# Side-chain replacements in a minibinder against a molluscan RNase H-like domain

The starting design was a 63-residue minibinder with two helices and a short C-terminal strand. Its target was a reverse transcriptase RNase H-like domain-containing protein from Mollusca.

Starting binder: DSEEIRRRMRDIRAGLKGVYKALEEMDPDSEDAKEFRFLANQGEHVLEALQALEENGEVVVAF

Target: MTKKGKPNRLEWSESAEHAFQSLKQALVKFPILKLPDIGQMFILQTDASNRGIGAVLLQHSGNEKLPVAYAGRKLKESEQNYATIEKECLAIIWAVSKFQRYLYGAEFLLETDHKPLIYLHQAKVNNARLMRWALSLQPYRFRLMSIKGKENVGADSLSRI

Co-folded model of the target and the binder:
């Protein structure tokens, strides 16, 4: 008990450790973010659910991909009525906007469960909303890679907040 | 829901208070202080994101 004054060096160290672990525990559902390295390629993962959209921005650190940012939101009432593939398109265009300061000006890797951009390109001819979405992506350079749902756990989880 | 969000914010604020208090007694150039500041910065970002989630239904955590 340290109520009578400053702890000695050993007790101070234990009190500092307790404070550190307490904050770490309070953050348990939020992954510790790697500090972004602007010179290294970013990886953007996106996903959508019936009720939300989510995204994780990552970079390689050695043989692993580590998160540097993440975002998610609930779908608006009008958006909940979109087709599943349209919700996935929305997740992409929303995510690049949210992470613009990392993604603009350099090529990034876009990883997603489905191929919503093929749909977006084909469907925009007949849909003004999809055309505006397609145009919003034009300033960005990226490579598209399809990934499976089990590999997209972070973005999927954020879509379900 | 709103109540769980508020509870998490309270826990994070309490944790941040403890970490900042510990930092006051550390050598600011030490590796321990750097690690504590890094975790505190993570906590501040999450807290800001939870406030936005409560107000606007949106989470963004980024440097």
């Amino acid at each position: 008990m340290t109520k009578k004054g400053k702890p000695n060096r050993l007790e101070w160290s234990e009190s500092a450790e307790h404070a550190f672990q307490s904050l770490k525990q309070a953050l348990v559902k939020f992954p510790i973010l790697k500090l972004p390295d602007i010179g290294q390629m970013f990886i953007l993962q996106t996903d959508a659910s019936n009720r939300g959209i989510g995204a994780v921005l990552l970079q390689h650190s050695g043989n692993e991909k580590l998160p540097v940012a993440y975002a998610g939101r609930k779908l608006k009432e009008s958006e909940q009525n979109y087709a599943t593939i349209e919700k996935e398109c929305l997740a992409i265009i929303w995510a690049v906007s949210k992470f613009q300061r990392y993604l603009y000006g350099a090529e990034f890797l876009l990883e997603t469960d489905h191929k919503p951009l093929i749909y977006l390109h084909q469907a925009k001819v007949n849909n003004a909303r999809l055309m505006r979405w397609a145009l919003s992506l034009q300033p960005y350079r990226f490579r598209l890679m399809s990934i499976k749902g089990k590999e997209n756990v972070g973005a999927d989880s954020l879509s379900r907040i | 829901d709103s109540e769980e969000i508020r509870r998490r914010m309270r826990d994070i604020r309490a944790g941040l208070k403890g970490v900042y208090k510990a930092l006051e007694e550390m050598d600011p150039d030490s590796e321990d202080a750097k690690e504590f500041r890094f975790l505190a910065n993570q906590g501040e970002h999450v807290l800001e994101a939870l406030q936005a989630l409560e107000e606007n239904g949106e989470v963004v955590v980024a440097f």

The binder's helices lay against a target helix bearing F20, L23 and L27 and the loop that follows it, while its strand paired with the target strand at Y70–K74. All structures and binding effects here are model predictions, and experiments might show otherwise.

Each candidate was made from, and compared with, the best design so far, termed the reference. Replaced residues always belong to the binder.

## 1. L50→R

L50, in the second helix, rested against target F30. Its replacement was a predicted loss for binding. Arginine gave up that contact and only grazed target I161; among other shifts, binder V61 lost target L33. A charged side chain probably made a poorer partner for the aromatic ring.

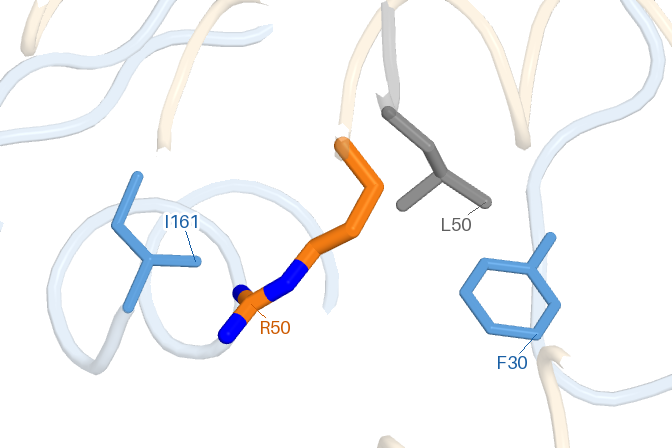
L50→R near target F30 and I161, with the old side chain gray, the new one orange and target residues blue. Here and below, any dashes link polar atoms that lie close in one sampled model; the discussion ignores those that don't recur across predictions.

## 2. I12→Y

I12, in the first helix, contacted target A26 and L27. Tyrosine appeared severely detrimental to predicted binding. The binder could not be placed reliably, perhaps because the large, polar-tipped ring did not fit this nonpolar patch.

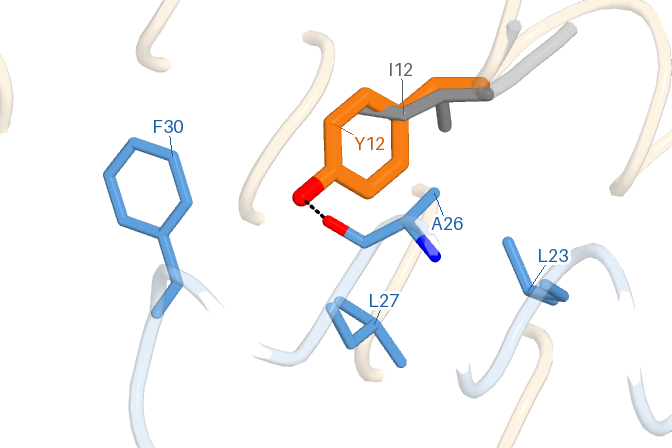
I12→Y with target L23, A26, L27 and F30.

## 3. L53→V/E58→L

L53, in the second helix, touched target I161; E58, on the strand, lay against target R73 and W94 and formed a salt bridge with K98. This candidate was predicted to bind far more loosely, with no dependable binding mode. Shortening the leucine, removing the charge, or both could have been responsible.

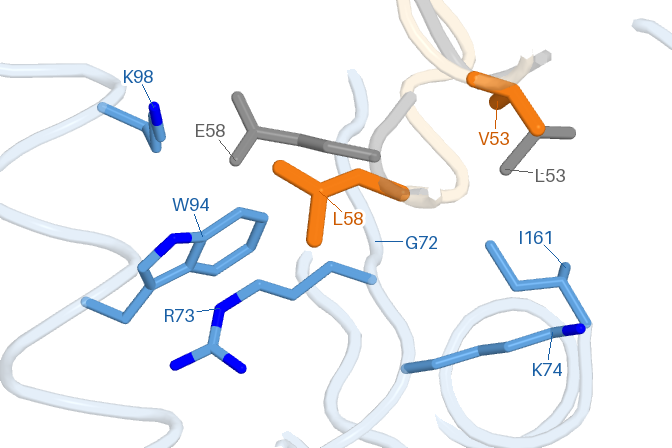
L53→V/E58→L laid onto the reference pose, with target R73, W94, K98 and I161.

## 4. F63→L

The terminal F63 contacted target L33, L35 and P36, and its backbone hydrogen-bonded to target R101 and Y102. With leucine, predicted affinity increased, and this candidate became the reference. L63 retained L33, L35 and the bond to Y102. A smaller aliphatic group may have fitted more easily, although the contacts alone did not explain the gain.

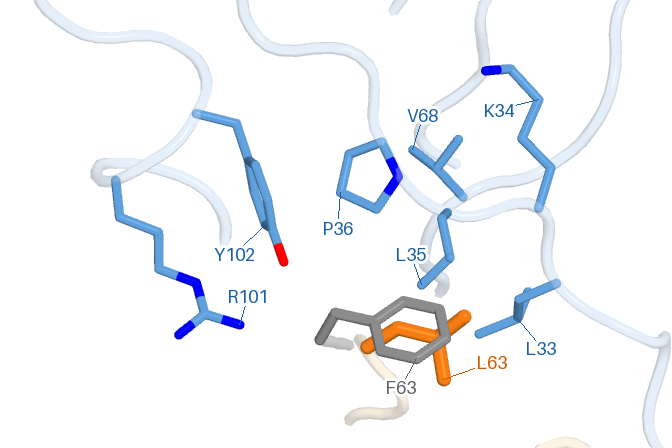
F63→L with target L33, L35, P36, R101 and Y102.

## 5. E58→A

In the new reference, E58 lay along target R73 and paired with K98. With alanine, binding was expected to fall sharply. No reliable complex emerged, suggesting that the glutamate's charge and reach helped hold the strand beside these basic residues.

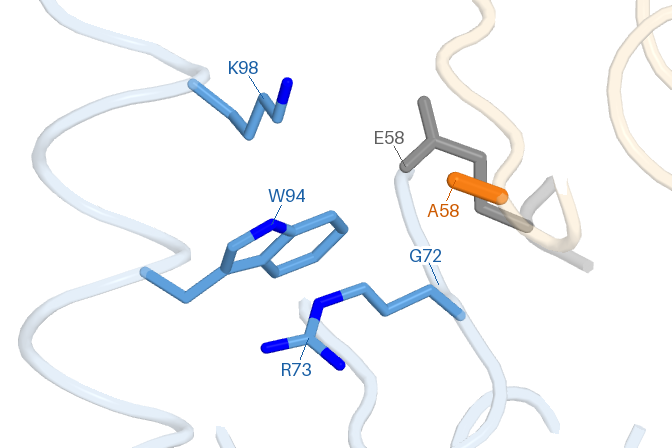
E58→A with target R73, W94 and K98.

## 6. F36→Y

F36, in the second helix, touched target W12, A16 and F20. With tyrosine, predicted affinity stayed about level, and the reference was retained. Y36 kept A16 and F20, lost W12, and hydrogen-bonded to the target backbone at A16 and E17. The new bonds may merely have offset the lost contact and the cost of desolvating a hydroxyl.

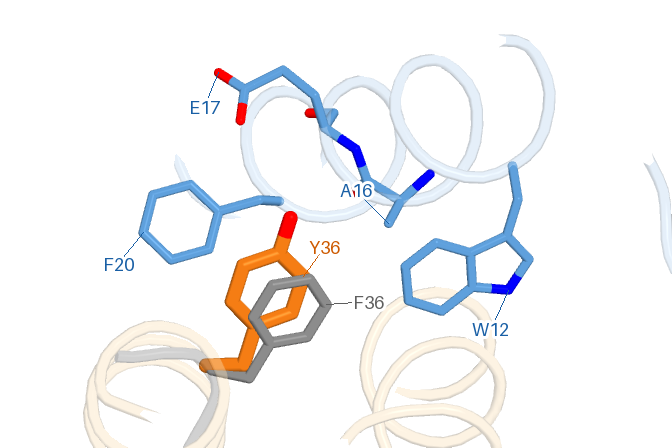
F36→Y with target W12, A16, E17 and F20.

## 7. Q42→N/L63→R

Q42, in the second helix, touched target I32 and hydrogen-bonded to the L33 backbone; L63 contacted target L33 and L35 and bonded to Y102. The pair amounted to a large predicted loss, leaving the binder's position uncertain. Asparagine may have been too short to reach the backbone, or arginine ill suited to the leucine patch.

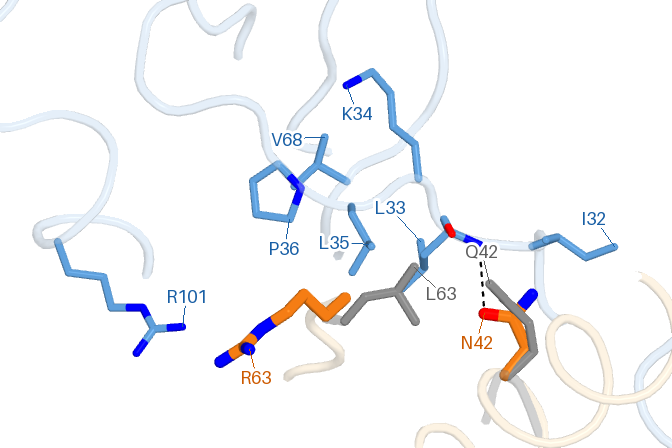
Q42→N/L63→R with target I32, L33, L35 and R101.

## 8. L16→W/V59→S

L16, in the first helix, met target L23, while V59 touched target G72 and paired with its backbone. Together the replacements appeared highly detrimental to modelled binding, and no trustworthy arrangement was found. Tryptophan could have crowded the helix contact, and serine could have weakened the strand; these effects were not separated.

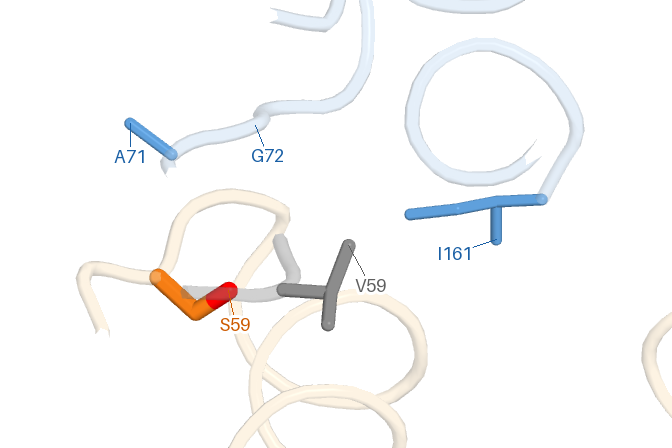
V59→S with target A71, G72 and I161.

## 9. V61→I

V61, on the strand, contacted target L33 and Y70 and paired with the Y70 backbone. The isoleucine candidate was predicted to bind more loosely. I61 preserved the pairing and L33 but exchanged the Y70 side-chain contact for target F30, suggesting that even one extra carbon disturbed the fit.

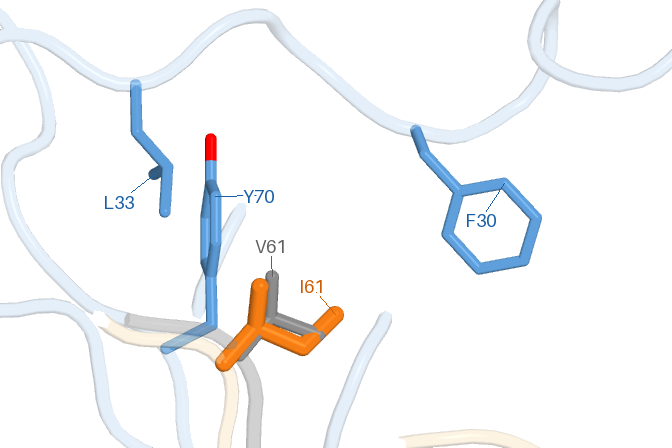
V61→I with target F30, L33 and Y70.

## 10. A40→W/L50→F

Both positions lay in the second helix, where A40 skimmed target L23 and L50 met target F30. As a result of these replacements, computed affinity decreased steeply. Both new residues kept the same partners, and binder L53 gained contact with target I161, so the contacts did not account for the loss. Added bulk at either position may have strained the helix packing.

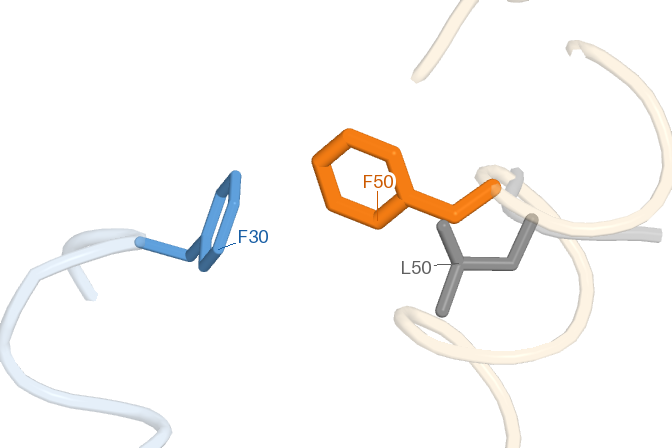
L50→F with target F30.

## 11. V59→F

V59 touched only target G72, with which it also paired through the backbone. With phenylalanine, binding was expected to increase, and this candidate became the reference. F59 kept the pairing and spread across target Y70, A71, G72, L158 and I161. Because glycine has no side chain, G72 probably left room for a ring to cover nonpolar surface beyond valine's reach.

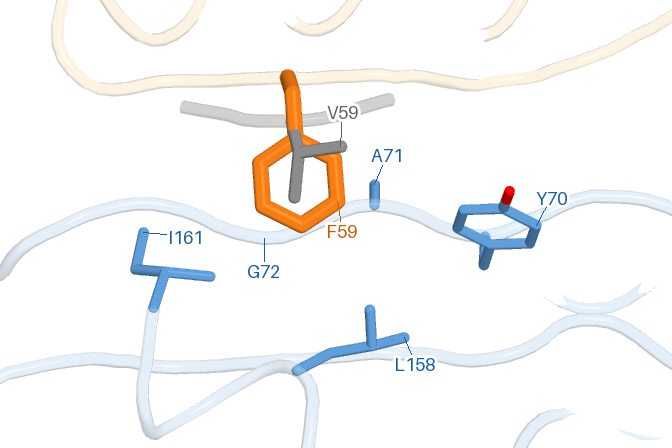
V59→F with target Y70, A71, G72, L158 and I161.

## 12. Q42→R/A62→V

Q42 contacted target I32 and L33 and bonded to the L33 backbone; A62, just beyond the strand, only brushed its target neighbours, including Y102. With both replaced, predicted affinity rose, and the pair was carried forward. R42 hydrogen-bonded to the target backbone at L27 and F30 and lay against L27 and I32, while V62 settled against Y102. Some contacts elsewhere lapsed, including binder F59 with target I161. Arginine's reach toward backbone carbonyls and valine's larger nonpolar surface could each have helped.

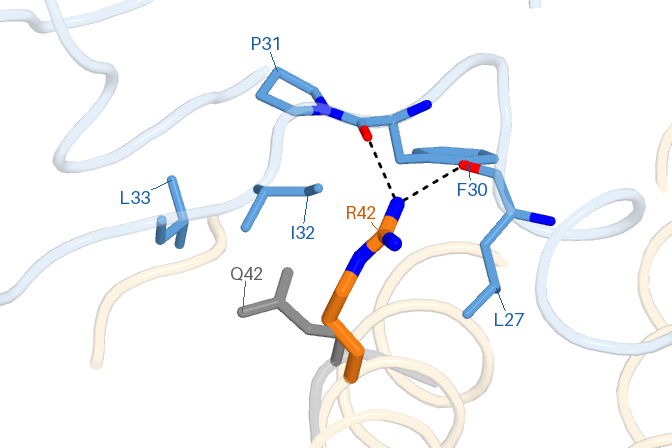
Q42→R with target L27, F30, I32 and L33.

## 13. D11→M/R42→Q

D11, in the first helix, scarcely reached target A26; R42 bonded to the target backbone at L27 and F30. The combination was a predicted loss for binding. M11 made contact with A26, and Q42 returned to target I32 and the L33 backbone, while binder E58 lost target W94. This was consistent with a useful role for arginine, although methionine may also have contributed.

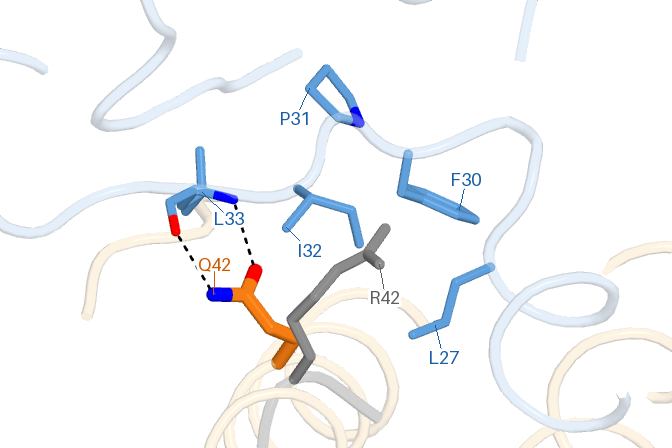
R42→Q with target L27, F30, I32 and L33.

## 14. L53→D

L53 rested against target K74 and I161. Aspartate appeared very damaging to predicted binding, and the binder could not be positioned with confidence. Despite the nearby lysine, this site probably needed leucine's nonpolar surface and reach more than an opposite charge.

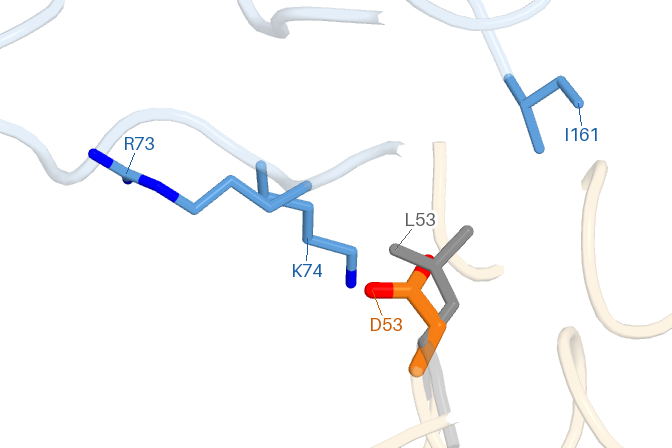
L53→D laid onto the reference pose, with target R73, K74 and I161.

## 15. E58→K

E58 contacted target R73 and W94 and formed its salt bridge with K98. The lysine candidate was predicted to bind much more weakly, without a credible docking arrangement. Repulsion from R73 and K98 was plausible, but alanine had also fared badly, pointing to loss of the glutamate itself as the shared cause.

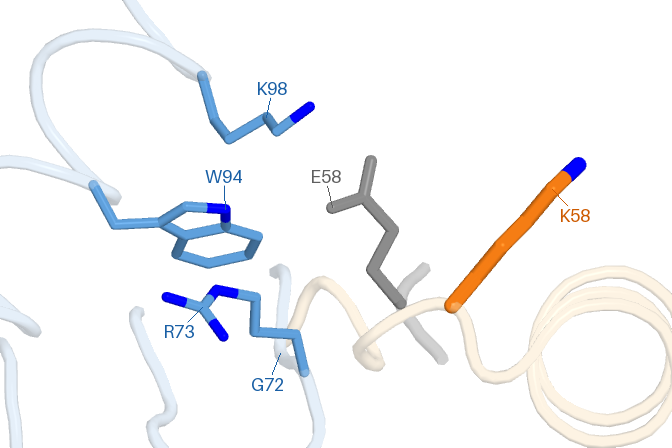
E58→K laid onto the reference pose, with target R73, W94 and K98.

## 16. G43→A/L63→M

G43, in the second helix, lay just within reach of target L27; L63 contacted target L33, K34 and L35. With these replacements, computed affinity decreased. A43 met target L23 and L27, and M63 kept leucine's partners, so the contacts offered no clear explanation. The added methyl may have crowded the helices, or methionine's flexibility may have been costly.

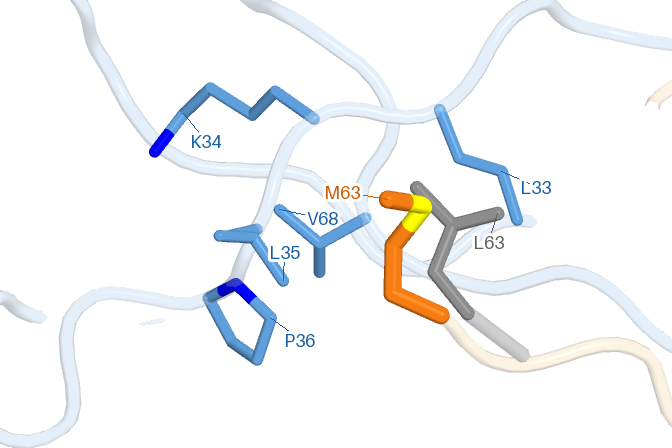
L63→M with target L33, K34 and L35.

## Final design and target preferences

The best design was candidate 12, carrying Q42→R/V59→F/A62→V/F63→L. It was predicted to bind far better than the start, with a confidently modelled interface.

Final binder: DSEEIRRRMRDIRAGLKGVYKALEEMDPDSEDAKEFRFLANRGEHVLEALQALEENGEFVVVL

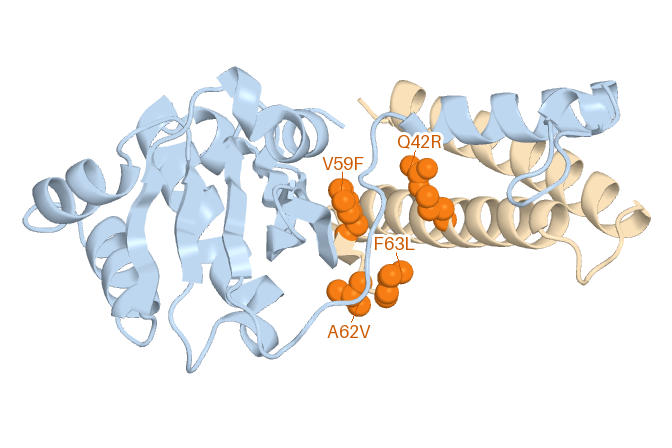
The final complex, with the target pale blue, the binder pale orange and side chains differing from the start as orange spheres.

The predictions favored a backbone-paired strand along target Y70–K74, carrying glutamate at binder position 58 for target K98, an aromatic ring at 59 over target G72, and valine rather than isoleucine at 61. Leucine was preferred to phenylalanine at 63, beside target L33 and L35. Arginine at 42, reaching the target backbone, and valine at 62, against target Y102, were favored as a pair.

On the helices, the predictions favored keeping aliphatic residues at binder positions 12, 50 and 53, facing target L27, F30 and I161 respectively, while 36 accepted phenylalanine or tyrosine. They argued against removing the acid at 58, introducing charge at 50 or 53, and placing a bulky ring at 12. Tryptophan at 16 or 40 also warranted caution, although each was tried only alongside another replacement.